# Variants of a minibinder against acetoacetate decarboxylase

The binder covered a patch of β-strands and adjoining loops on acetoacetate decarboxylase from Alphaproteobacteria, where a nonpolar run of prolines lay between an aspartate and an arginine. All structures and binding outcomes here were computed, and none was measured.

Target sequence: MRYRMPTHFGPMPGPRQGPAGQRYECRDDPRQRIVHAAFAAPADRLARFMPPGFSVARGELHVTFCYMTEIAWLAGRGYNTFGVTIPATYAGADRPVQGDLMLILWENMADPIISGREELGFSKLYCDLPPPMETPGHVVCRASWDGFGFAALRLEGLGDPGEPPPPAAPSEGLLHYKYVPRTGAPGVSDAEYAVLTPAGGGHFRVEESRTAATANLDWRRARWEELPTLCHIVDALADIPLGPCLHASVSTTRGAKDLSDQHILP

Starting minibinder, 77 residues: SALESDDEEMRFYLRYLLKALDKGDPYSVNFRNAARGLYAFFGDKNPSITKLYYAIKNAGGEDIEELKERIREILAS

Backbone model:
């Protein structure tokens, strides 16, 4: 018997599986509470975050907190995420692909971080993501690391439940830039490439959506000793001069996709 | 006001922790993140929060009722 590195979420690499290799359809799970805001930002400042082959499609910074429960592939458990995206175009060998470039996806559970970085194209990092504080008119979402709070998103003026707004522009899905560093060779990669997580193809349903009148995103810079794993990232993000909130919403959704359709972009 | 907003949020997390302890589930990801978050956001502003956090951090399963009482005391103050 030959062993390689162990896998998460099943006996084989790939979509999450049960102990007998069964797939999870995710028709009604997870339940997701999603807090989203978009801010105007100078395209030339966002361009500093673009990996090879990517360009800024719109001068916008998007942040999304997602609070998941009832996850079947975790036996009913949940975890939370905090993502930062920029509308971007990947030039591509075949054709341009326009989507939302995932700069960072913070998560508060290690297992999906490991599998997401190794098997998928996600730029995942760990932080604490406590539940959101929700009142009838406002929501507060926070991120912290080992006792240091480094981000807060506040939505104000939440309206009545209504239809979610249509997408502002066409998007083929989430864009990623996967980078696998070579052991013992700083600056050299074993693999790097663009990845698409295509929009659609799952069981995603919106059960409720409320638009907020405004939002505010605050980053808190840190000394290295306060945030040794993340201070360079938070400093870079805090340097982006955010303009007005373009859109903010809170929604509840159910269902997902198993990400088996994720693929490399040439 | 900022003071009222901070107090409202602090009390939200205190009630969240108390509810989780009432259910006998003090070790979920959300419980741990709420406890560390409460400390991260308000510990400098309220010494009782810092004391509570270290009590939670050092607690065993037998300490649940004591933790609830500490939380109730802060909520009552």
């Amino acid at each position: 018997m030959r062993y390689r590195m162990p896998t998460h979420f099943g006996p084989m690499p790939g979509p999450r599986q049960g102990p007998a290799g069964q797939r999870y359809e995710c028709r009604d799970d997870p339940r997701q509470r999603i807090v989203h805001a978009a801010f105007a930002a100078p395209a030339d400042r966002l361009a500093r975050f673009m990996p090879p082959g990517f360009s800024v499609a719109r001068g916008e910074l998007h942040v999304t907190f997602c609070y998941m429960t009832e996850i079947a592939w975790l036996a009913g458990r949940g975890y939370n995420t905090f993502g930062v995206t920029i509308p971007a175009t990947y030039a591509g060998a075949d054709r341009p692909v326009q989507g939302d470039l995932m700069l960072i996806l913070w998560e508060n559970m290690a297992d999906p971080i490991i599998s997401g970085r190794e098997e998928l194209g996600f730029s995942k990092l760990y932080c604490d993501l406590p539940p959101p504080m929700e009142t009838p008119g406002h929501v507060v979402c926070r991120a912290s690391w080992d006792g240091f709070g480094f981000a807060a998103l506040r939505l104000e003026g939440l309206g009545d439940p209504g239809e979610p707004p249509p997408p502002a522009a066409p998007s083929e899905g989430l864009l990623h830039y996967k980078y696998v560093p070579r052991t013992g060779a700083p600056g050299v990669s074993d693999a790097e490439y663009a990845v698409l997580t295509p929009a659609g193809g799952g069981h995603f349903r919106v059960e409720e959506s409320r638009t907020a009148a405004t939002a505010n995103l605050d980053w808190r810079r840190a000394r290295w000793e306060e945030l040794p794993t993340l201070c360079h990232i938070v400093d870079a993000l805090a340097d982006i001069p955010l303009g007005p909130c373009l859109h903010a919403s809170v929604s509840t959704t159910r269902g997902a996709k198993d990400l088996s359709d994720q693929h490399i972009l040439p | 006001s900022a003071l009222e907003s901070d107090d409202e949020e602090m009390r939200f997390y205190l009630r969240y922790l108390l509810k989780a302890l009432d259910k006998g589930d003090p070790y979920s990801v959300n419980f741990r993140n709420a406890a560390r978050g409460l400390y991260a956001f308000f510990g400098d502003k309220n010494p009782s929060i810092t004391k509570l956090y270290y009590a939670i951090k050092n607690a065993g399963g037998e300490d649940i009722e004591e933790l609830k009482e500490r939380i109730r005391e802060i909520l009552a103050s």

From the binder's first helix, Phe12, Tyr13 and Tyr16 lay against target Pro130 to Met133, and Glu9 formed a salt bridge with target Arg142. From the second, Asn33 hydrogen-bonded to target Asn108, Arg36 paired with target Asp128, and Phe41 rested against the strands. Every change below was made in the binder.

Trial 1. With p.Val29Leu, p.Ala34Leu and p.Ala40Gln, predicted affinity fell sharply. On the second helix, Val29 had touched target Asn108, Ala34 had grazed the prolines, and Ala40 had met target Gly147 and Phe148. No reliable complex emerged. All three side chains grew, so crowding was plausible, but no single change could be blamed.

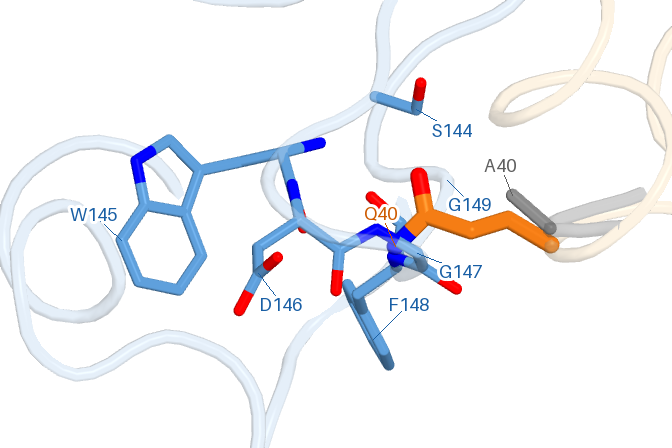
The p.Ala40Gln change, laid onto the earlier pose near target Gly147 and Phe148, with the old side chain gray, the new one orange and target residues blue. Throughout, dashed lines are the polar contacts of just the one model drawn; a bond that most other predictions lack is treated as absent in the text.

Trial 2. The pair p.Asn33Arg and p.Arg36Asn produced much weaker predicted binding. Asn33 had bonded to target Asn108 and the Leu129 backbone, and Arg36 had supplied the charge opposite target Asp128. The variant could not be placed with confidence, suggesting that an arginine one turn earlier was no substitute.

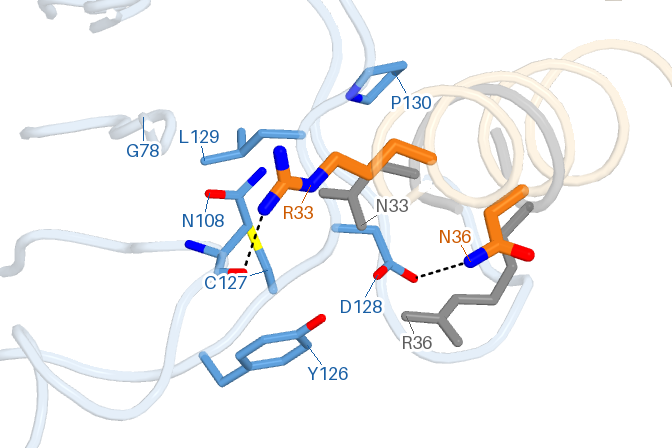
The p.Asn33Arg and p.Arg36Asn changes beside target Asn108, Asp128 and Leu129.

Trial 3. The variant carrying p.Val29Ala and p.Asn33Ser was predicted to bind more loosely than the running best. Ser33 kept the asparagine's hydrogen bonds, and Ala29 touched target Met109 as well as Asn108. The cost may have lain elsewhere: binder Tyr13 lost its bond to the target Pro131 backbone, and binder Asn30 left that proline.

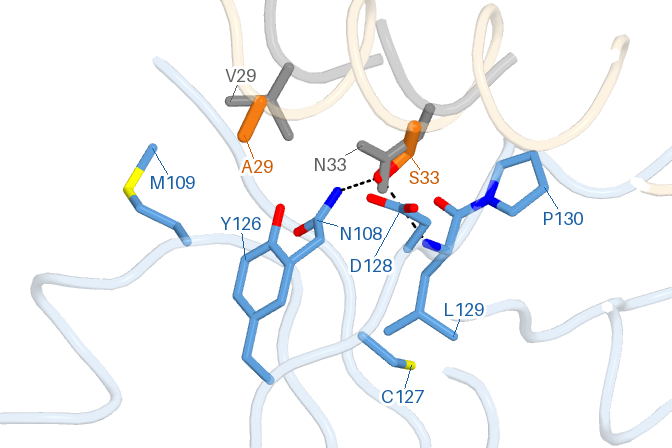
The p.Asn33Ser and p.Val29Ala changes near target Asn108, Met109 and Leu129.

Trial 4. After p.Ala34Ile and p.Gly37Trp, computed affinity dropped steeply. Ala34 had only skimmed target Pro130 and Pro131, and Gly37 target Ser144. No dependable pose was found, perhaps because the bulkier replacements held the helix off the surface.

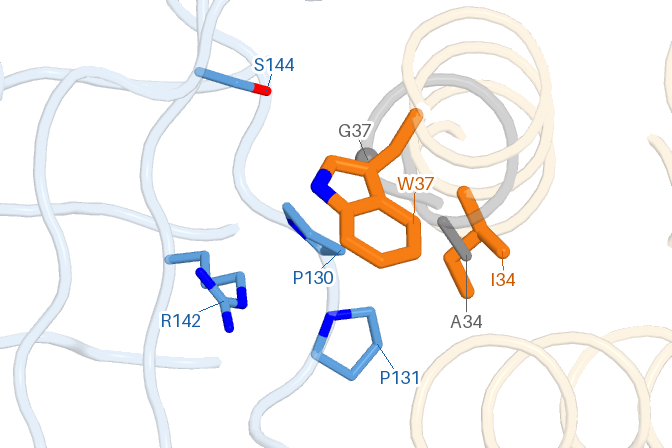
The p.Ala34Ile and p.Gly37Trp changes facing target Pro130, Pro131 and Ser144.

Trial 5. What p.Glu9Trp and p.Phe41Tyr produced was far weaker modelled binding. Tryptophan could not replace the salt bridge to target Arg142, and tyrosine added a hydroxyl to a ring that had nestled among target Pro130, Arg142, Ser144 and Gly149. With the binding geometry uncertain, either could have mattered.

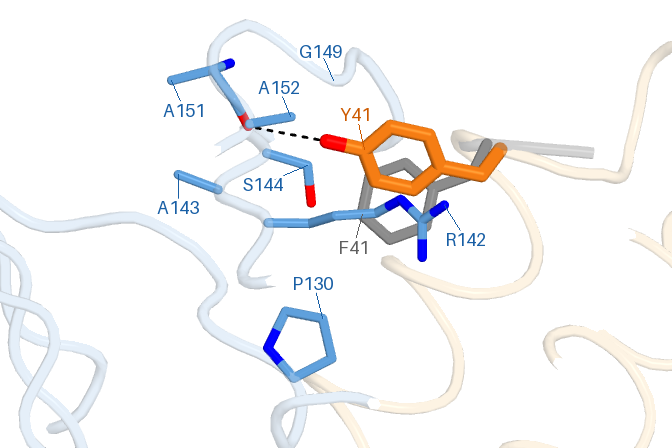
The p.Phe41Tyr change among target Pro130, Arg142, Ser144 and Gly149.

Trial 6. The design with p.Glu8Gln, p.Arg36Tyr and p.Phe41Tyr was expected to bind far more loosely than the running best. Residue 8 stayed peripheral. Tyr41 bonded to the backbone of target Ala143 and Ala151 but left Pro130 and Ser144, while Tyr36 touched target Asp128 without a salt bridge. The new hydrogen bonds apparently did not repay those losses.

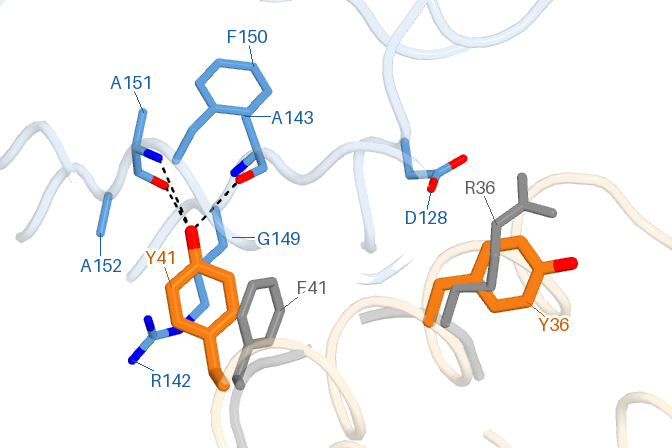
The p.Phe41Tyr and p.Arg36Tyr changes with target Asp128, Ala143 and Ala151.

Trial 7. With p.Asn30Asp and p.Phe41Met, predicted affinity decreased greatly. Asn30 had bonded to target Asn80 and leaned on Pro131. A charge there, or a flexible chain replacing the flat ring at 41, might explain why no convincing complex formed.

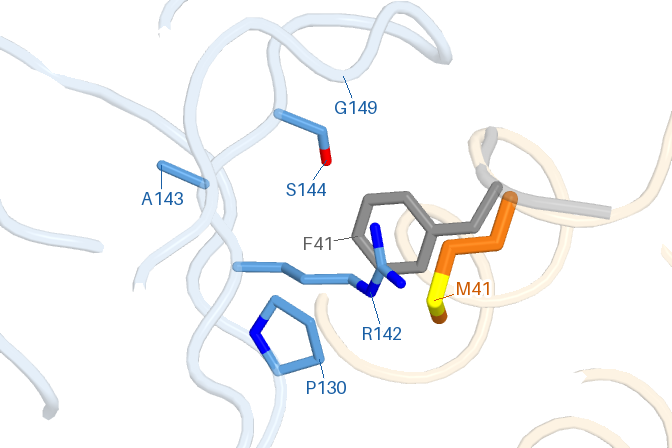
The p.Phe41Met change near target Pro130, Arg142 and Gly149.

Trial 8. Together, p.Glu9Asp and p.Phe41Ile gave much weaker computed binding, without a trustworthy pose. The shorter aspartate may have reached target Arg142 poorly, and branched isoleucine probably could not cover the strands as a ring had. The starting design remained the running best.

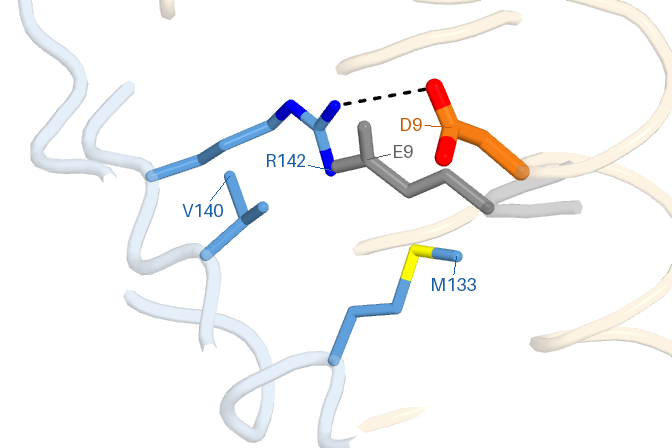
The p.Glu9Asp change beside target Met133, Val140 and Arg142.

Trial 9. The variant with p.Pro26Leu, p.Asn33Ser and p.Phe41Trp was predicted to bind more tightly and became the running best. Trp41 kept target Arg142 and Gly149, trading Pro130 and Ser144 for Ala151. Ser33 preserved the hydrogen bonds, and loop residue 26 made no lasting contact in either form. The broader ring was an attractive explanation, since Ser33 had also appeared in a losing variant, but it was never tested alone.

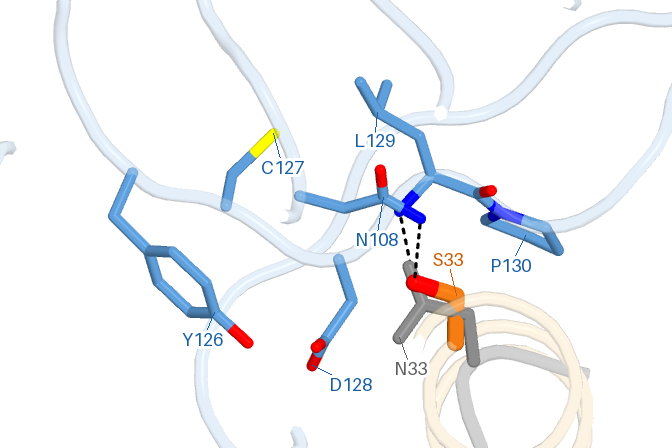
The p.Asn33Ser change against target Asn108, Asp128 and Leu129.

Trial 10. Following p.Asp6Gln and p.Ser33Val, expected affinity fell a long way, and the binder's placement became uncertain. Asp6 had merely brushed target Arg142. Valine seemed the likelier cause, having no hydroxyl to offer target Asn108 or the Leu129 backbone.

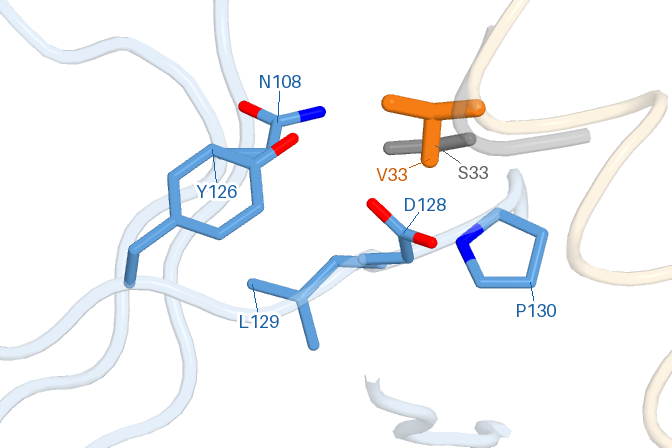
The p.Ser33Val change beside target Asn108 and Leu129.

Trial 11. Combining p.Ser33Ile and p.Ala40Gln produced far weaker predicted binding, with no credible docking. Position 33 again lost its polar side chain, while glutamine may have crowded the target loop around Gly147. Both readings fitted earlier trials, though neither was isolated.

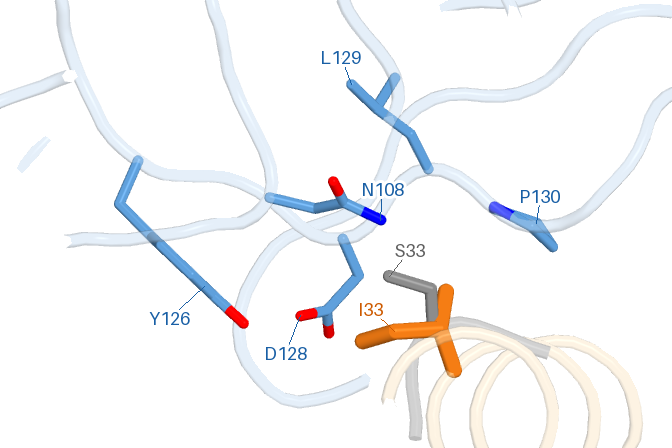
The p.Ser33Ile change near target Asn108, Asp128 and Leu129.

Trial 12. The design bearing p.Ser5Tyr and p.Ala40Thr was modelled as a tighter binder than the running best and replaced it. Tyr5 just reached target Arg142, where serine had made no stable contact, and Thr40 touched target Gly147 but no longer Phe148. Binder Ala2 settled onto target Ala152 and Leu153, its backbone bonding to Asp218. This N-terminal foothold may have outweighed the hydrogen bonds lost by binder Asn30.

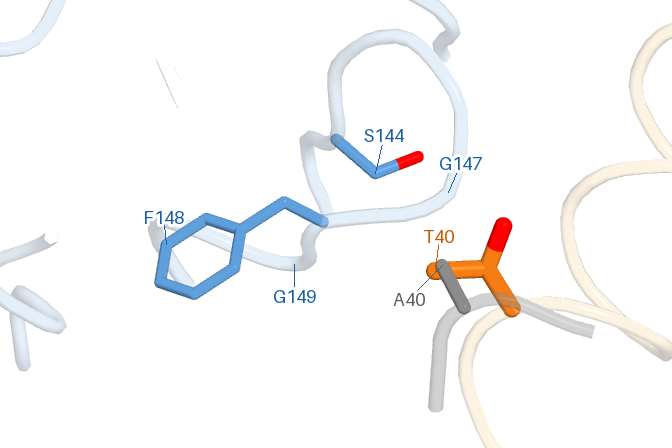
The p.Ala40Thr change next to target Gly147 and Phe148.

Trial 13. With p.Phe12Leu and p.Tyr13Arg, predicted affinity decreased. Leu12 retained target Met133 but lost Pro132. Arg13 bonded to the target backbone, yet gave up packing against Pro130 and Pro131 and brought its charge near target Arg142. Poorer cover of the prolines and repulsion were both plausible costs.

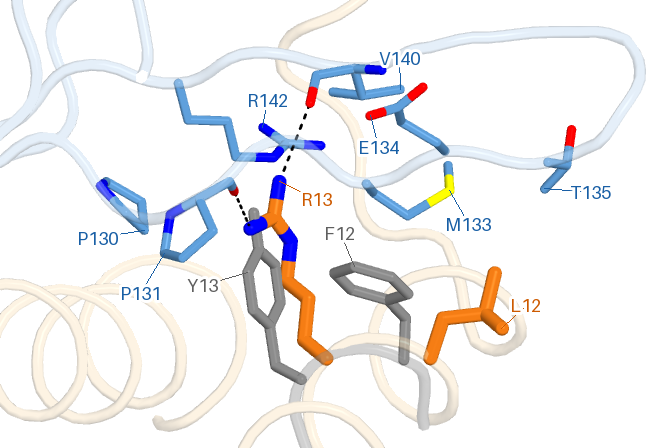
The p.Tyr13Arg and p.Phe12Leu changes by target Pro131, Met133 and Arg142.

Trial 14. What p.Asp6Ser and p.Thr40Ala produced was tighter computed binding, and both were carried forward. Local contacts did not explain it: residue 6 stayed clear of the target, and the restored alanine touched target Gly147 as threonine had. Farther off, binder Ala2 gained target Asn216 and binder Leu3 gained target Trp219, so the N-terminus may have seated better.

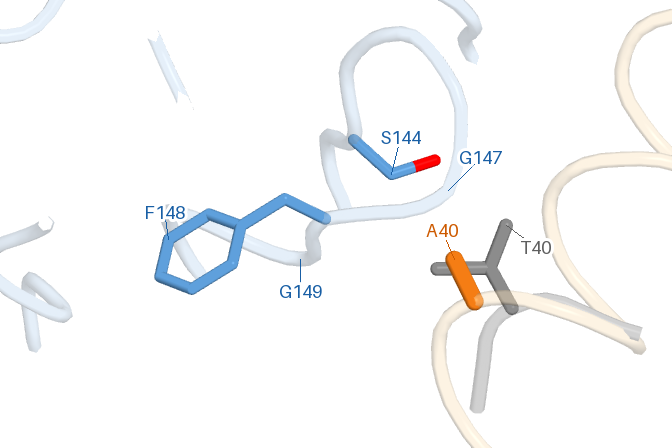
The p.Thr40Ala change alongside target Ser144 and Gly147.

Trial 15. The variant with p.Ser1His and p.Ala40His was predicted to bind much more loosely than the running best. Residue 1 remained marginal. His40 added contacts with target Asp128 and Asp146 and hydrogen bonds to Ser144 and the Gly147 backbone, but binder Asn30 lost its bonds to target Asn80 and Asn108. Accommodating the ring may have displaced the helix.

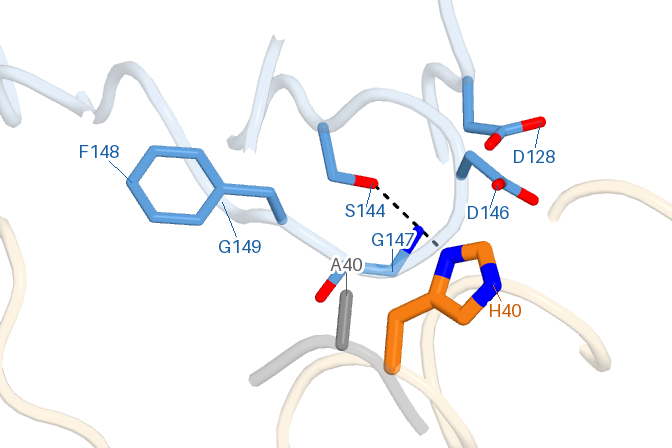
The p.Ala40His change among target Asp128, Ser144, Asp146 and Gly147.

Trial 16. After p.Leu3Arg and p.Arg36Lys, modelled affinity dropped sharply. Leu3 had rested on target Asp218, Trp219 and Arg220, whereas arginine found no steady hold and neighbouring Ala2 lost packing too. Lys36 kept the salt bridge to target Asp128 but not the one to Asp146, which arginine's broader charged group had also reached.

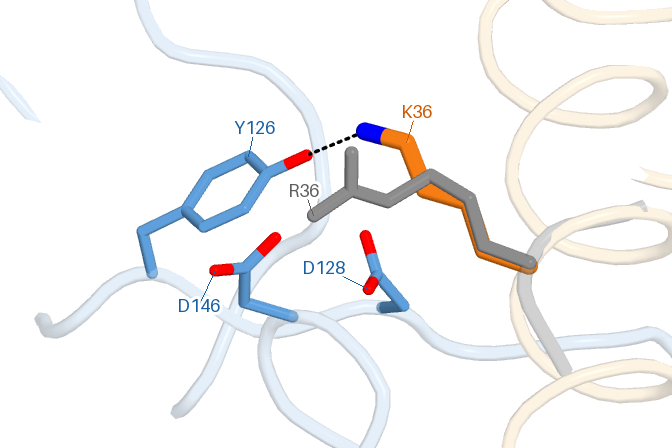
The p.Arg36Lys change with target Asp128 and Asp146.

The best design overall came from trial 14 and was predicted to bind far better than the start. It carried p.Ser5Tyr, p.Asp6Ser, p.Pro26Leu, p.Asn33Ser and p.Phe41Trp.

Final sequence: SALEYSDEEMRFYLRYLLKALDKGDLYSVNFRSAARGLYAWFGDKNPSITKLYYAIKNAGGEDIEELKERIREILAS

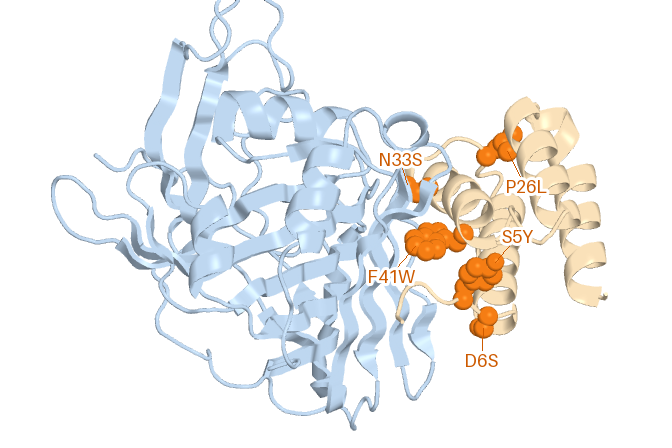
The whole final complex, with the target pale blue, the binder pale orange and side chains that differ from the start as orange spheres.

Because changes always came in groups, preferences at single positions remained inferences. The predictions favored aromatic residues at binder positions 12 and 13 over the target's prolines, Glu9 opposite target Arg142, and Arg36 spanning target Asp128 and Asp146. They favored a compact hydrogen-bonding residue at binder position 33, asparagine at 30, and tryptophan or phenylalanine at 41 against the strands. Small side chains suited binder positions 34, 37 and 40, with threonine tolerated at 40, while Ala2 and Leu3 extended the interface to the target strand around Asp218. They disfavored bulk where the second helix lay close to the target, nonpolar or long residues at 33, arginine at 3 or 13, and loss of the salt bridges.